# Reading a minibinder interface, side chain by side chain

The target was a large polyvalent protein associated domain-containing protein from Oscillospiraceae, possibly a single domain of it: MKVEFTFDKEQIQQYGYTVDAVKQTILRGFVAKGLRCTSDDEPMTFTDSGHKEDFSNMWAILMALLRTDWFPKFAASCTWYDDDGTQEDVLSQAWKIQRQKMA

The starting design was an 88-residue minibinder: HLSKEEQIEKLYEHFQKFVTAFFELQLERYADMDGLSPEEREALKKEIDKEKEEKMKYVKDVAVAIVRAGIKKRREIYGELFKLLKSN

A model of the two together, with the target as the first chain:
Amino acid sequence: MKVEFTFDKEQIQQYGYTVDAVKQTILRGFVAKGLRCTSDDEPMTFTDSGHKEDFSNMWAILMALLRTDWFPKFAASCTWYDDDGTQEDVLSQAWKIQRQKMA
Amino acid sequence: HLSKEEQIEKLYEHFQKFVTAFFELQLERYADMDGLSPEEREALKKEIDKEKEEKMKYVKDVAVAIVRAGIKKRREIYGELFKLLKSN
Repeated sequence: MKVEFTFDKEQIQQYGYTVDAVKQTILRGFVAKGLRCTSDDEPMTFTDSGHKEDFSNMWAILMALLRTDWFPKFAASCTWYDDDGTQEDVLSQAWKIQRQKMA
Repeated sequence: HLSKEEQIEKLYEHFQKFVTAFFELQLERYADMDGLSPEEREALKKEIDKEKEEKMKYVKDVAVAIVRAGIKKRREIYGELFKLLKSN
């Protein structure tokens, strides 16, 4: 299982942050759950470590990010790759749900 | 062979752990980016705890619905829980 992030550098800077600050915030969540960062460049990439809890932990992090005010603004893309070969646009699905609630 | 009641209890326990972790992570994500004062952090914590209590009321119902519907695929199981967490 894998997730990839790219960032909207212009939006991040307009809000007074750095891309590195956003990356470190995301990194802390994955590292705290024992998940591997395989690239800290773009796309910023995390994989499971083969543990039973990794699916649950990765999705708890993704769901928590989607519920913040800042992550949907600062992420340019967020792509989930499942073990069965399926891919999921995490921002597109959450954006539909967030749009409904924001309306 | 687990009974439907045993399947519901195991899924409910798992979902309680997921929901707890999710709301704890929400506090961390806001606190990390916004640079909150101690008063703002306490107010945010109270709001997050209130939302967690509200969602937790329905977590067992979601587990019951999943088991009764015979949903077995992991992604679909979590998809039902995610619908609850994103609802008003």

In the starting model, binder helix 1 laid Phe18, Phe22 and Leu25 along the target helix that carries Trp59, Met63 and Arg67. Binder helix 2 supplied a salt bridge, while helix 3 covered target Phe55 and Trp59 and reached the acidic residues on neighbouring strands.

All structures and outcomes here were computed, and would need testing by experiment. Each variant was made by editing the reference, the best binder design up to that point, and was compared with it.

## Charge pairs and their neighbours

The variant p.Met33Arg/p.Arg74Tyr was predicted to be severely damaging. Met33 on binder helix 1 had rested against target Tyr17, Thr25 and Trp70, while Arg74 on helix 3 had paired with target Asp82. The variant could not be placed reliably on the target. Adding charge to a largely nonpolar patch and removing a salt bridge were both plausible causes.

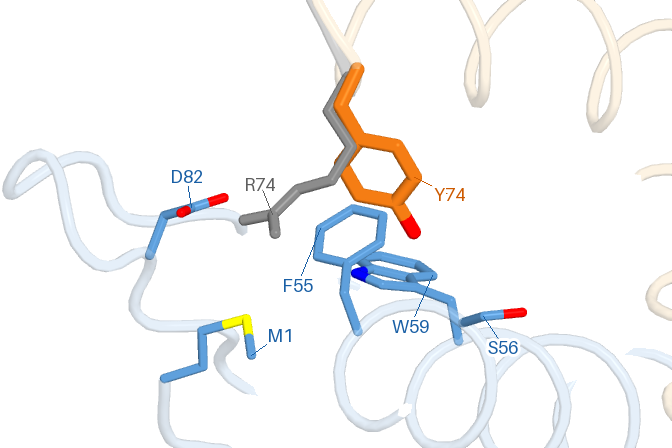
The p.Arg74Tyr edit, overlaid on the earlier pose near target Phe55, Trp59 and Asp82, with the old side chain gray, the new one orange and target residues blue. Throughout, dashed lines are the polar contacts of just the one model drawn; some don't hold up in repeat predictions, and the text doesn't count them.

With p.Asp32Lys/p.Leu85Phe, the modelled interface deteriorated sharply. No dependable binding mode emerged. Binder Asp32 had formed a salt bridge with target Arg28, which lysine would be expected to repel, whereas binder Leu85, late in helix 3, had only grazed target Met63 and Arg67. The charge reversal was a natural suspect, but was not tested alone.

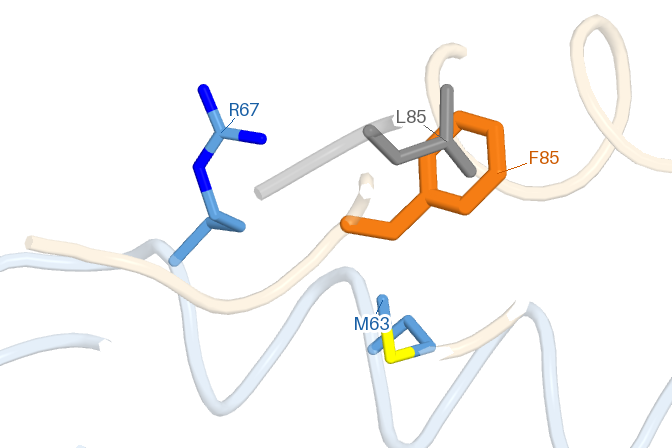
The p.Leu85Phe edit, overlaid on the earlier pose beside target Met63 and Arg67.

The single edit p.Glu51Asp was predicted to be strongly deleterious. Glu51 on binder helix 2 had paired with target Arg67, and the variant had no convincing docked position. Aspartate keeps the charge but is one methylene shorter, suggesting that this salt bridge depended on reach.

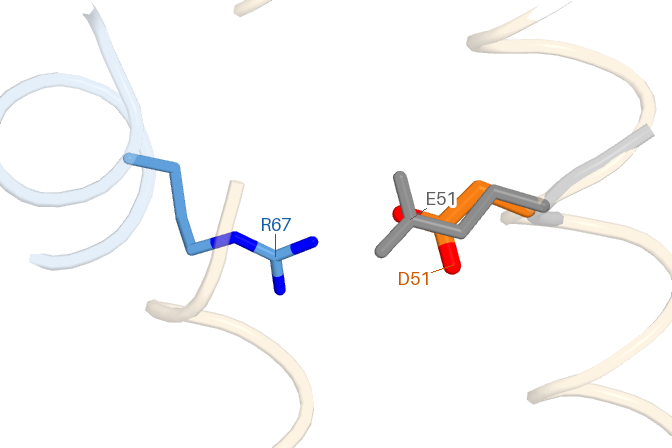
The p.Glu51Asp edit, overlaid on the earlier pose beside target Arg67.

## Around target Met63 and Ile97

On its own, p.Leu85Trp was predicted to be advantageous, and it became the reference. Where leucine had made glancing contact, tryptophan lay against target Met63 and Ile97, and its backbone hydrogen-bonded to that of target Gln98. The binder also shifted, bringing its Leu25 to target Lys33 and its Arg74 to target Asp83. The benefit may have come from both the broad indole ring and this repositioning.

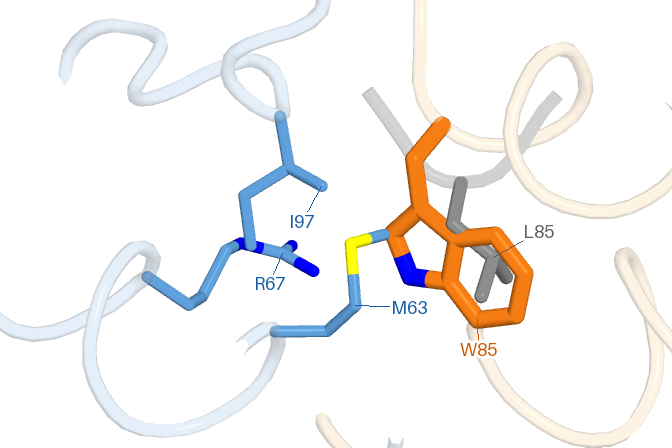
The p.Leu85Trp edit with target Met63, Arg67 and Ile97.

The p.Glu47Phe/p.Trp85Gln variant was expected to be a much weaker binder. Glu47 on binder helix 2 had scarcely reached target Met102, so losing the tryptophan's nonpolar contacts seemed the likelier cause. With no trustworthy model of the complex, that remained an inference.

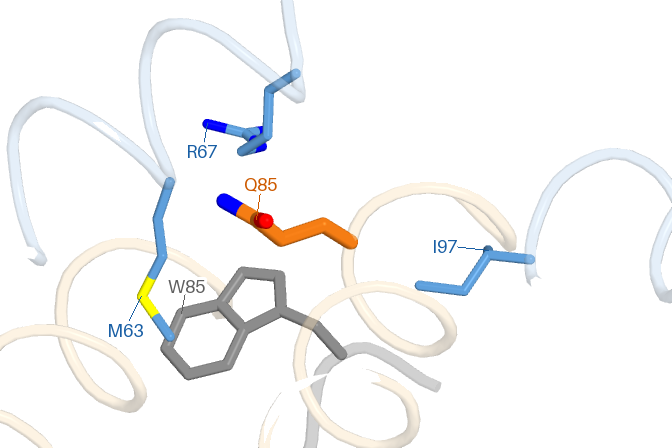
The p.Trp85Gln edit with target Met63, Arg67 and Ile97.

Next, p.Phe22Ala/p.Arg74Tyr was far inferior by the score. Binder Phe22 had covered target Met63, Ala64, Arg67 and Ile97, and binder Arg74 had paired with target Asp82 and Asp83. The variant gave up nonpolar bulk and a complementary charge at once, and its placement was uncertain.

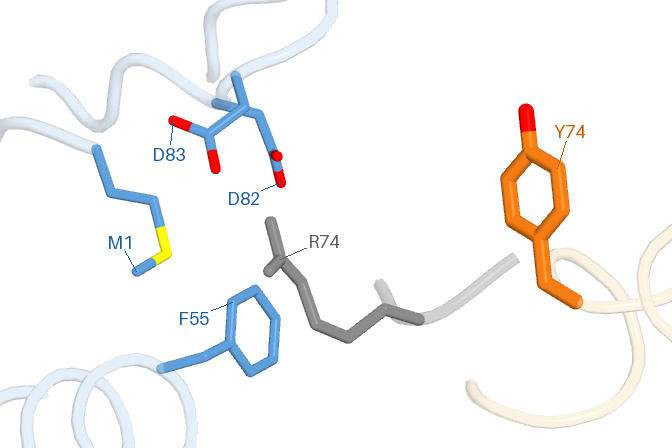
The p.Arg74Tyr edit, overlaid on the earlier pose near target Phe55, Asp82 and Asp83.

## The end of helix 1 and target Trp70

The pair p.Tyr30Gln/p.Arg74Pro was predicted to be damaging. Binder Tyr30 had spread across target Thr25, Ile61, Ala64, Leu65 and Trp70, whereas glutamine sat by target Thr68 and Asp69. Proline still touched target Phe55 but lost both salt bridges, and it can distort a helix. Either edit could have contributed.

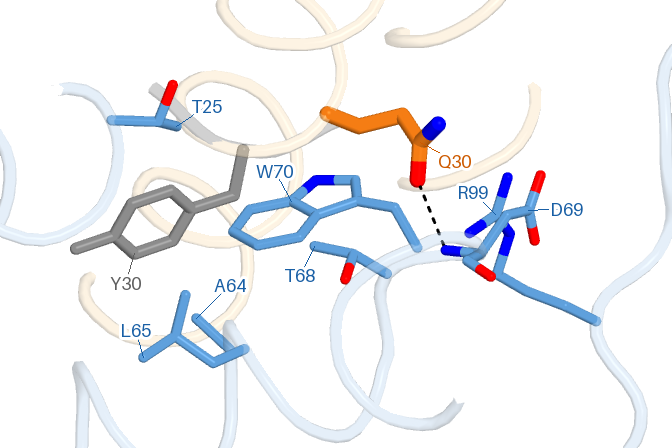
The p.Tyr30Gln edit among target Thr25, Leu65, Thr68, Asp69 and Trp70.

With p.Arg29Leu/p.Asp34Tyr, the modelled interface improved, and both edits joined Trp85 in the reference. Neither original side chain had done much more than brush the target in the preceding reference. Now binder Leu29 met target Ala64 and Leu65, while binder Tyr34 lay against target Tyr17, Asp69 and Trp70 and hydrogen-bonded to Asp69. Leucine seemed to suit the nonpolar helix face and tyrosine the mixed aromatic and acidic patch, though their contributions could not be separated.

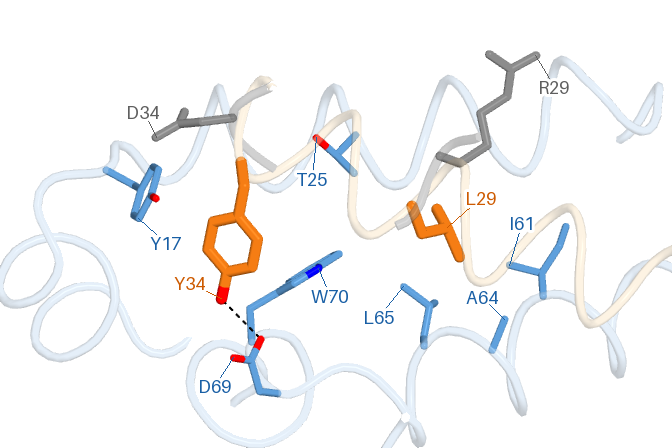
The p.Arg29Leu/p.Asp34Tyr edits with target Tyr17, Ala64, Leu65, Asp69 and Trp70.

## Along helix 3

The variant p.Ala21Asn/p.Lys86Met was predicted to be neutral and was not kept. On binder helix 1, Asn21 added hydrogen bonds to target Lys33 and Asn57, while on helix 3 methionine touched target Ile97 as lysine had. Binder Gln26 lost its packing against target Ala64 and Arg67, which may have offset any gain.

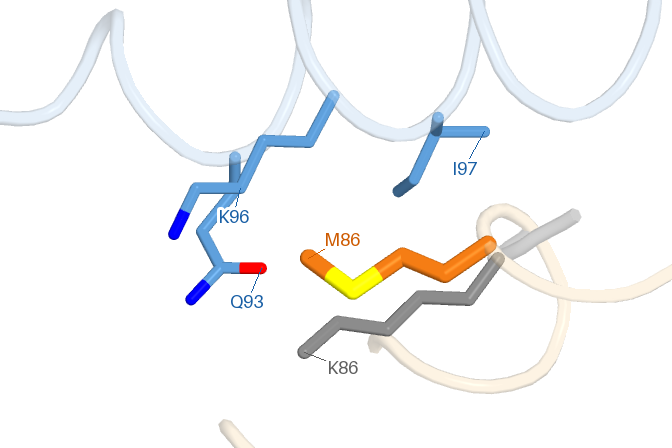
The p.Lys86Met edit near target Gln93, Lys96 and Ile97.

The combination p.Arg75Ser/p.Trp85Met was inferior by the score. Binder Arg75 had leaned on target Phe55 and Trp59 while pairing with target Glu88, and the short serine kept no lasting contact. Methionine exchanged tryptophan's contacts for a backbone hydrogen bond to target Arg67. Losing an arginine that supplied both packing and charge was a plausible cost.

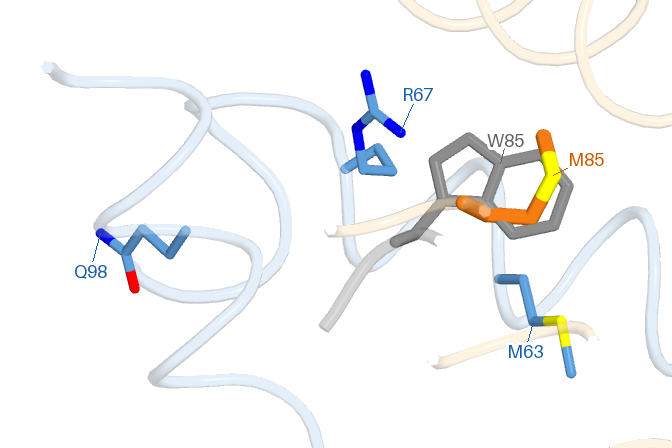
The p.Trp85Met edit with target Met63, Arg67 and Gln98.

The triple edit p.Arg74Leu/p.Arg75Lys/p.Phe82Tyr was expected to give a weaker binder. Leucine dropped the salt bridges to target Asp82 and Asp83. Lysine held on to target Glu88 but left Phe55 and Trp59. Binder Tyr82 also left target Trp59, reaching Ile97 and the backbone of Trp95 instead. Two conservative-looking edits thus withdrew from the same target tryptophan, which may have mattered.

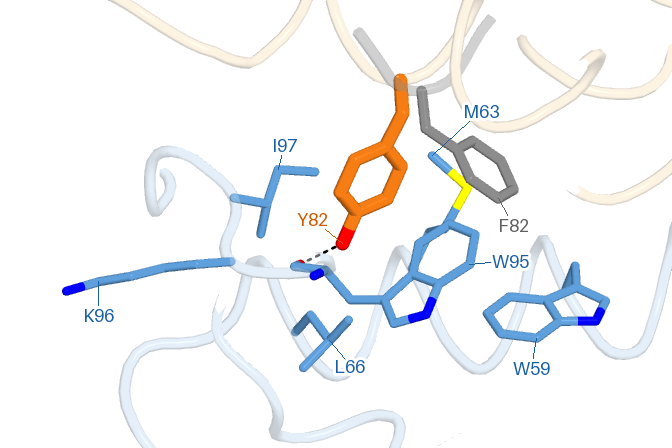
The p.Phe82Tyr edit among target Trp59, Met63, Trp95 and Ile97.

## The edges of the site

The pair p.Met33Phe/p.Arg74Leu was predicted to be tolerated, leaving the reference unchanged. Phenylalanine kept methionine's contacts with target Tyr17, Val22, Thr25 and Trp70, and added Phe74. Binder Leu74 stayed against target Phe55 without salt bridges, suggesting that those charge pairs were dispensable, at least in this combination.

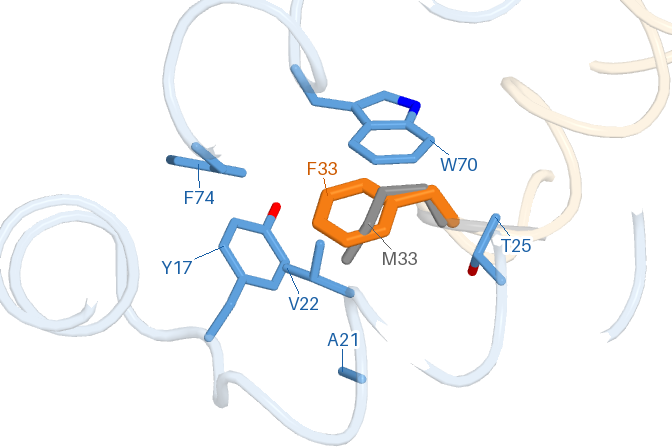
The p.Met33Phe edit among target Tyr17, Val22, Thr25, Trp70 and Phe74.

Tested alone, p.Lys86Met was predicted to be neutral and was not adopted. Methionine retained target Ile97 and added Lys96, while binder Tyr78 lost a hydrogen bond to target Ser56. In this setting, a nonpolar side chain offered no evident advantage over lysine.

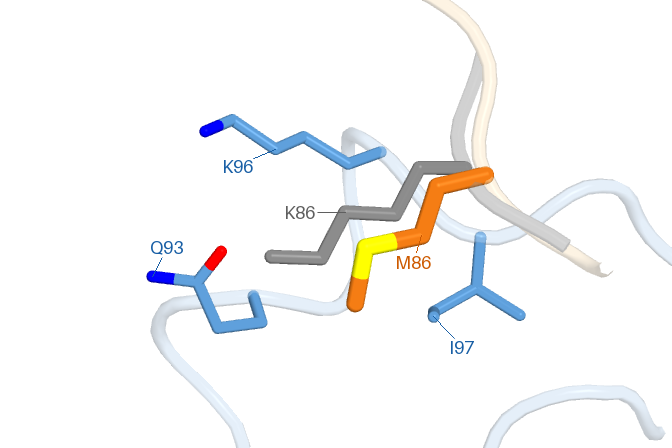
The p.Lys86Met edit beside target Gln93, Lys96 and Ile97.

The variant p.Gln26Ile/p.Asp32Gln/p.Glu47Phe was about level with the reference by the score and did not replace it. Isoleucine stayed against target Ala64 and Arg67 without glutamine's hydrogen bond. Binder Gln32 touched target Thr25 and Arg28 without a salt bridge, and binder Phe47 met target Gln100. Removing the charge at position 32 appeared acceptable here, unless the other edits compensated.

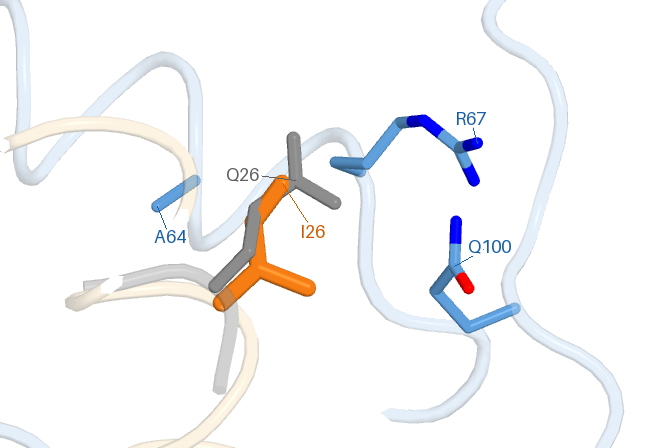
The p.Gln26Ile edit with target Ala64, Arg67 and Gln100.

With p.Leu29Phe/p.Tyr34Phe/p.Lys55Asn, the modelled interface neither improved nor deteriorated, so the reference stood. Binder Phe29 extended its reach to target Thr25, Gly29 and Ile61. Binder Phe34 kept target Tyr17 and Trp70 but lost the hydrogen bond to Asp69, and Asn55 on binder helix 2 lost lysine's bond to target Gln98. Extra packing may have balanced the polar losses.

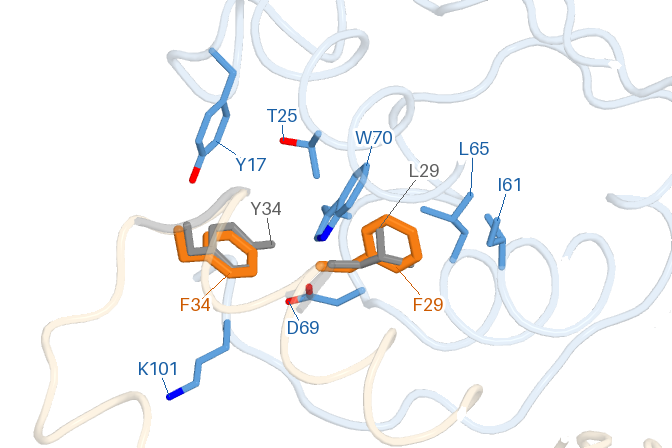
The p.Leu29Phe/p.Tyr34Phe edits with target Tyr17, Thr25, Ile61, Leu65 and Trp70.

## Aromatic contacts on helices 3 and 1

The p.Glu47Trp/p.Phe82Pro variant was predicted to be deleterious. Neither new residue held a stable contact, whereas binder Glu47 had touched target Ala103 and binder Phe82 had covered target Trp59 and Met63. Proline was the likelier culprit, since it removed an aromatic ring and could also disturb helix 3.

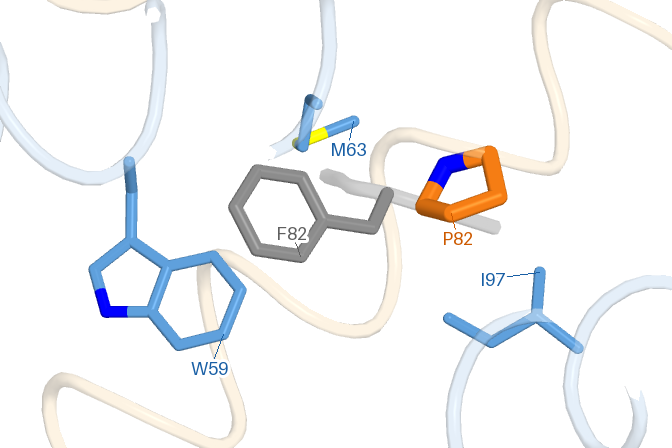
The p.Phe82Pro edit with target Trp59, Met63 and Ile97.

For p.Tyr34Leu/p.Leu84Ser, the expected result was a much weaker binder. Binder Leu34 only skimmed target Tyr17, abandoning tyrosine's contacts with Asp69 and Trp70. Binder Leu84 had hardly engaged the target, but serine could have destabilized helix 3. The contacts alone did not fully explain the size of the drop.

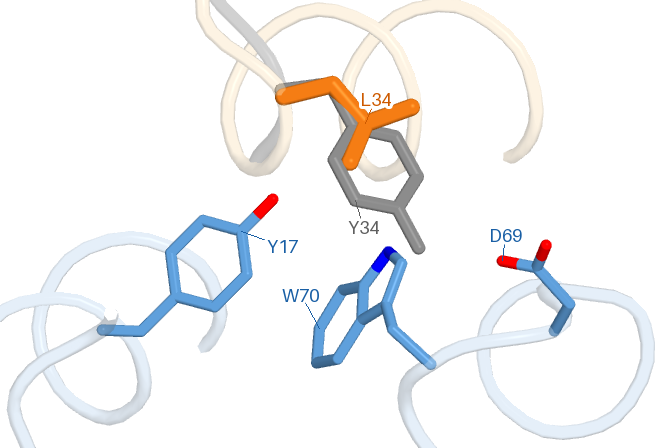
The p.Tyr34Leu edit with target Tyr17, Asp69 and Trp70.

## Around target Arg67 and the C-terminal helix

The variant p.Gln26Asp/p.Tyr34Lys/p.Ser87Thr was predicted to be tolerated, without displacing the reference. Binder Asp26 formed a salt bridge with target Arg67, and binder Lys34 formed one with target Asp69. In the binder's tail, Thr87 kept serine's backbone hydrogen bond to target Lys96. Complementary charges may have made up for the missing aromatic ring.

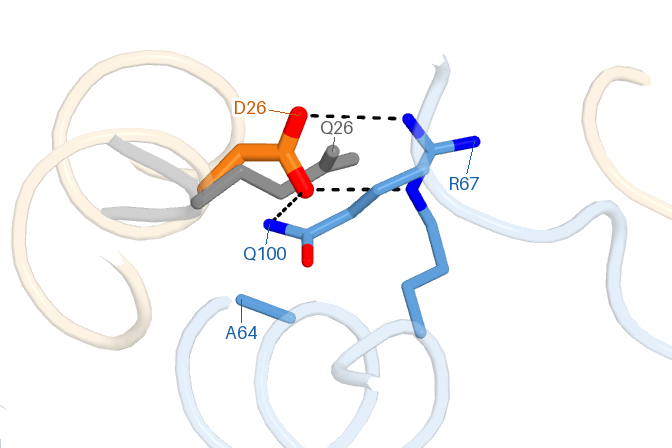
The p.Gln26Asp edit with target Ala64, Arg67 and Gln100.

The combination p.Phe22Val/p.Trp85Leu/p.Lys86Met was predicted to be beneficial and became the reference. Binder Val22 sat against target Ala60, Met63 and Ala64, and the restored Leu85 made a backbone hydrogen bond to target Arg67. Where lysine had touched only target Ile97, binder Met86 also reached target Met63, Leu66, Arg67 and Ala94. Because methionine alone had been neutral, the smaller residues at 22 and 85 may have made room for it, although neither was tested separately.

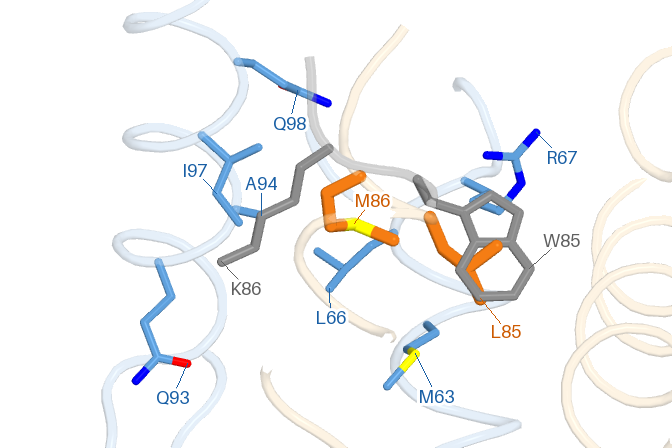
The p.Trp85Leu/p.Lys86Met edits among target Met63, Leu66, Arg67, Ala94 and Ile97.

## The assembled interface

That last variant was the best overall, far superior to the start by the score and with a confidently predicted interface. Its net edits were p.Phe22Val/p.Arg29Leu/p.Asp34Tyr/p.Lys86Met.

Its sequence was: HLSKEEQIEKLYEHFQKFVTAVFELQLELYADMYGLSPEEREALKKEIDKEKEEKMKYVKDVAVAIVRAGIKKRREIYGELFKLLMSN

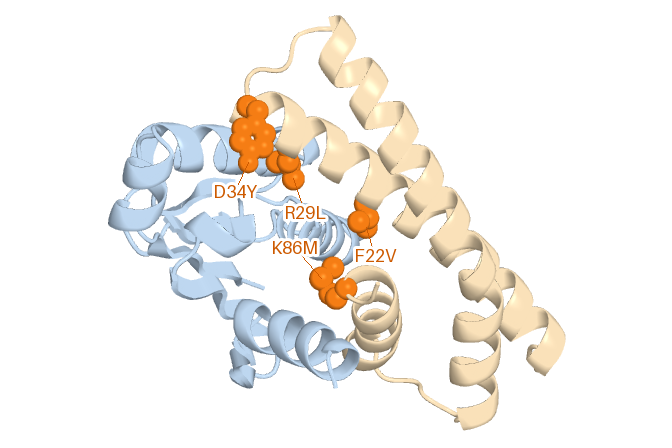
The final complex, with the target pale blue, the binder pale orange and side chains that differ from the start as orange spheres.

## What this target wanted from a binder

The predictions favored a continuous nonpolar face over the target helix from Phe55 to Arg67, supplied by binder Phe18, Val22, Leu25, Leu29, Tyr78 and Phe82. Near target Met63 and Ile97, the preferred bulk depended on the neighbours: binder Trp85 helped alongside Phe22, but Val22, Leu85 and Met86 together did better. Near target Tyr17 and Trp70, methionine or phenylalanine fitted binder position 33. Position 34 suited an aromatic ring or a partner for target Asp69, and tyrosine offered both.

Around that face, the best model paired binder Glu51 with target Arg67, binder Arg75 with target Glu88, and binder Asp32 with target Arg28. Only the need for glutamate at 51 was isolated, while positions 26, 32 and 74 each accepted other chemistry in some combination.

The predictions argued against shortening binder Glu51. With less certainty, because the edits came in groups, they also disfavored positive charge at 32 or 33, alanine at 22, glutamine at 30 or 85, leucine at 34, tyrosine at 74, replacing Arg75, and proline within helix 3.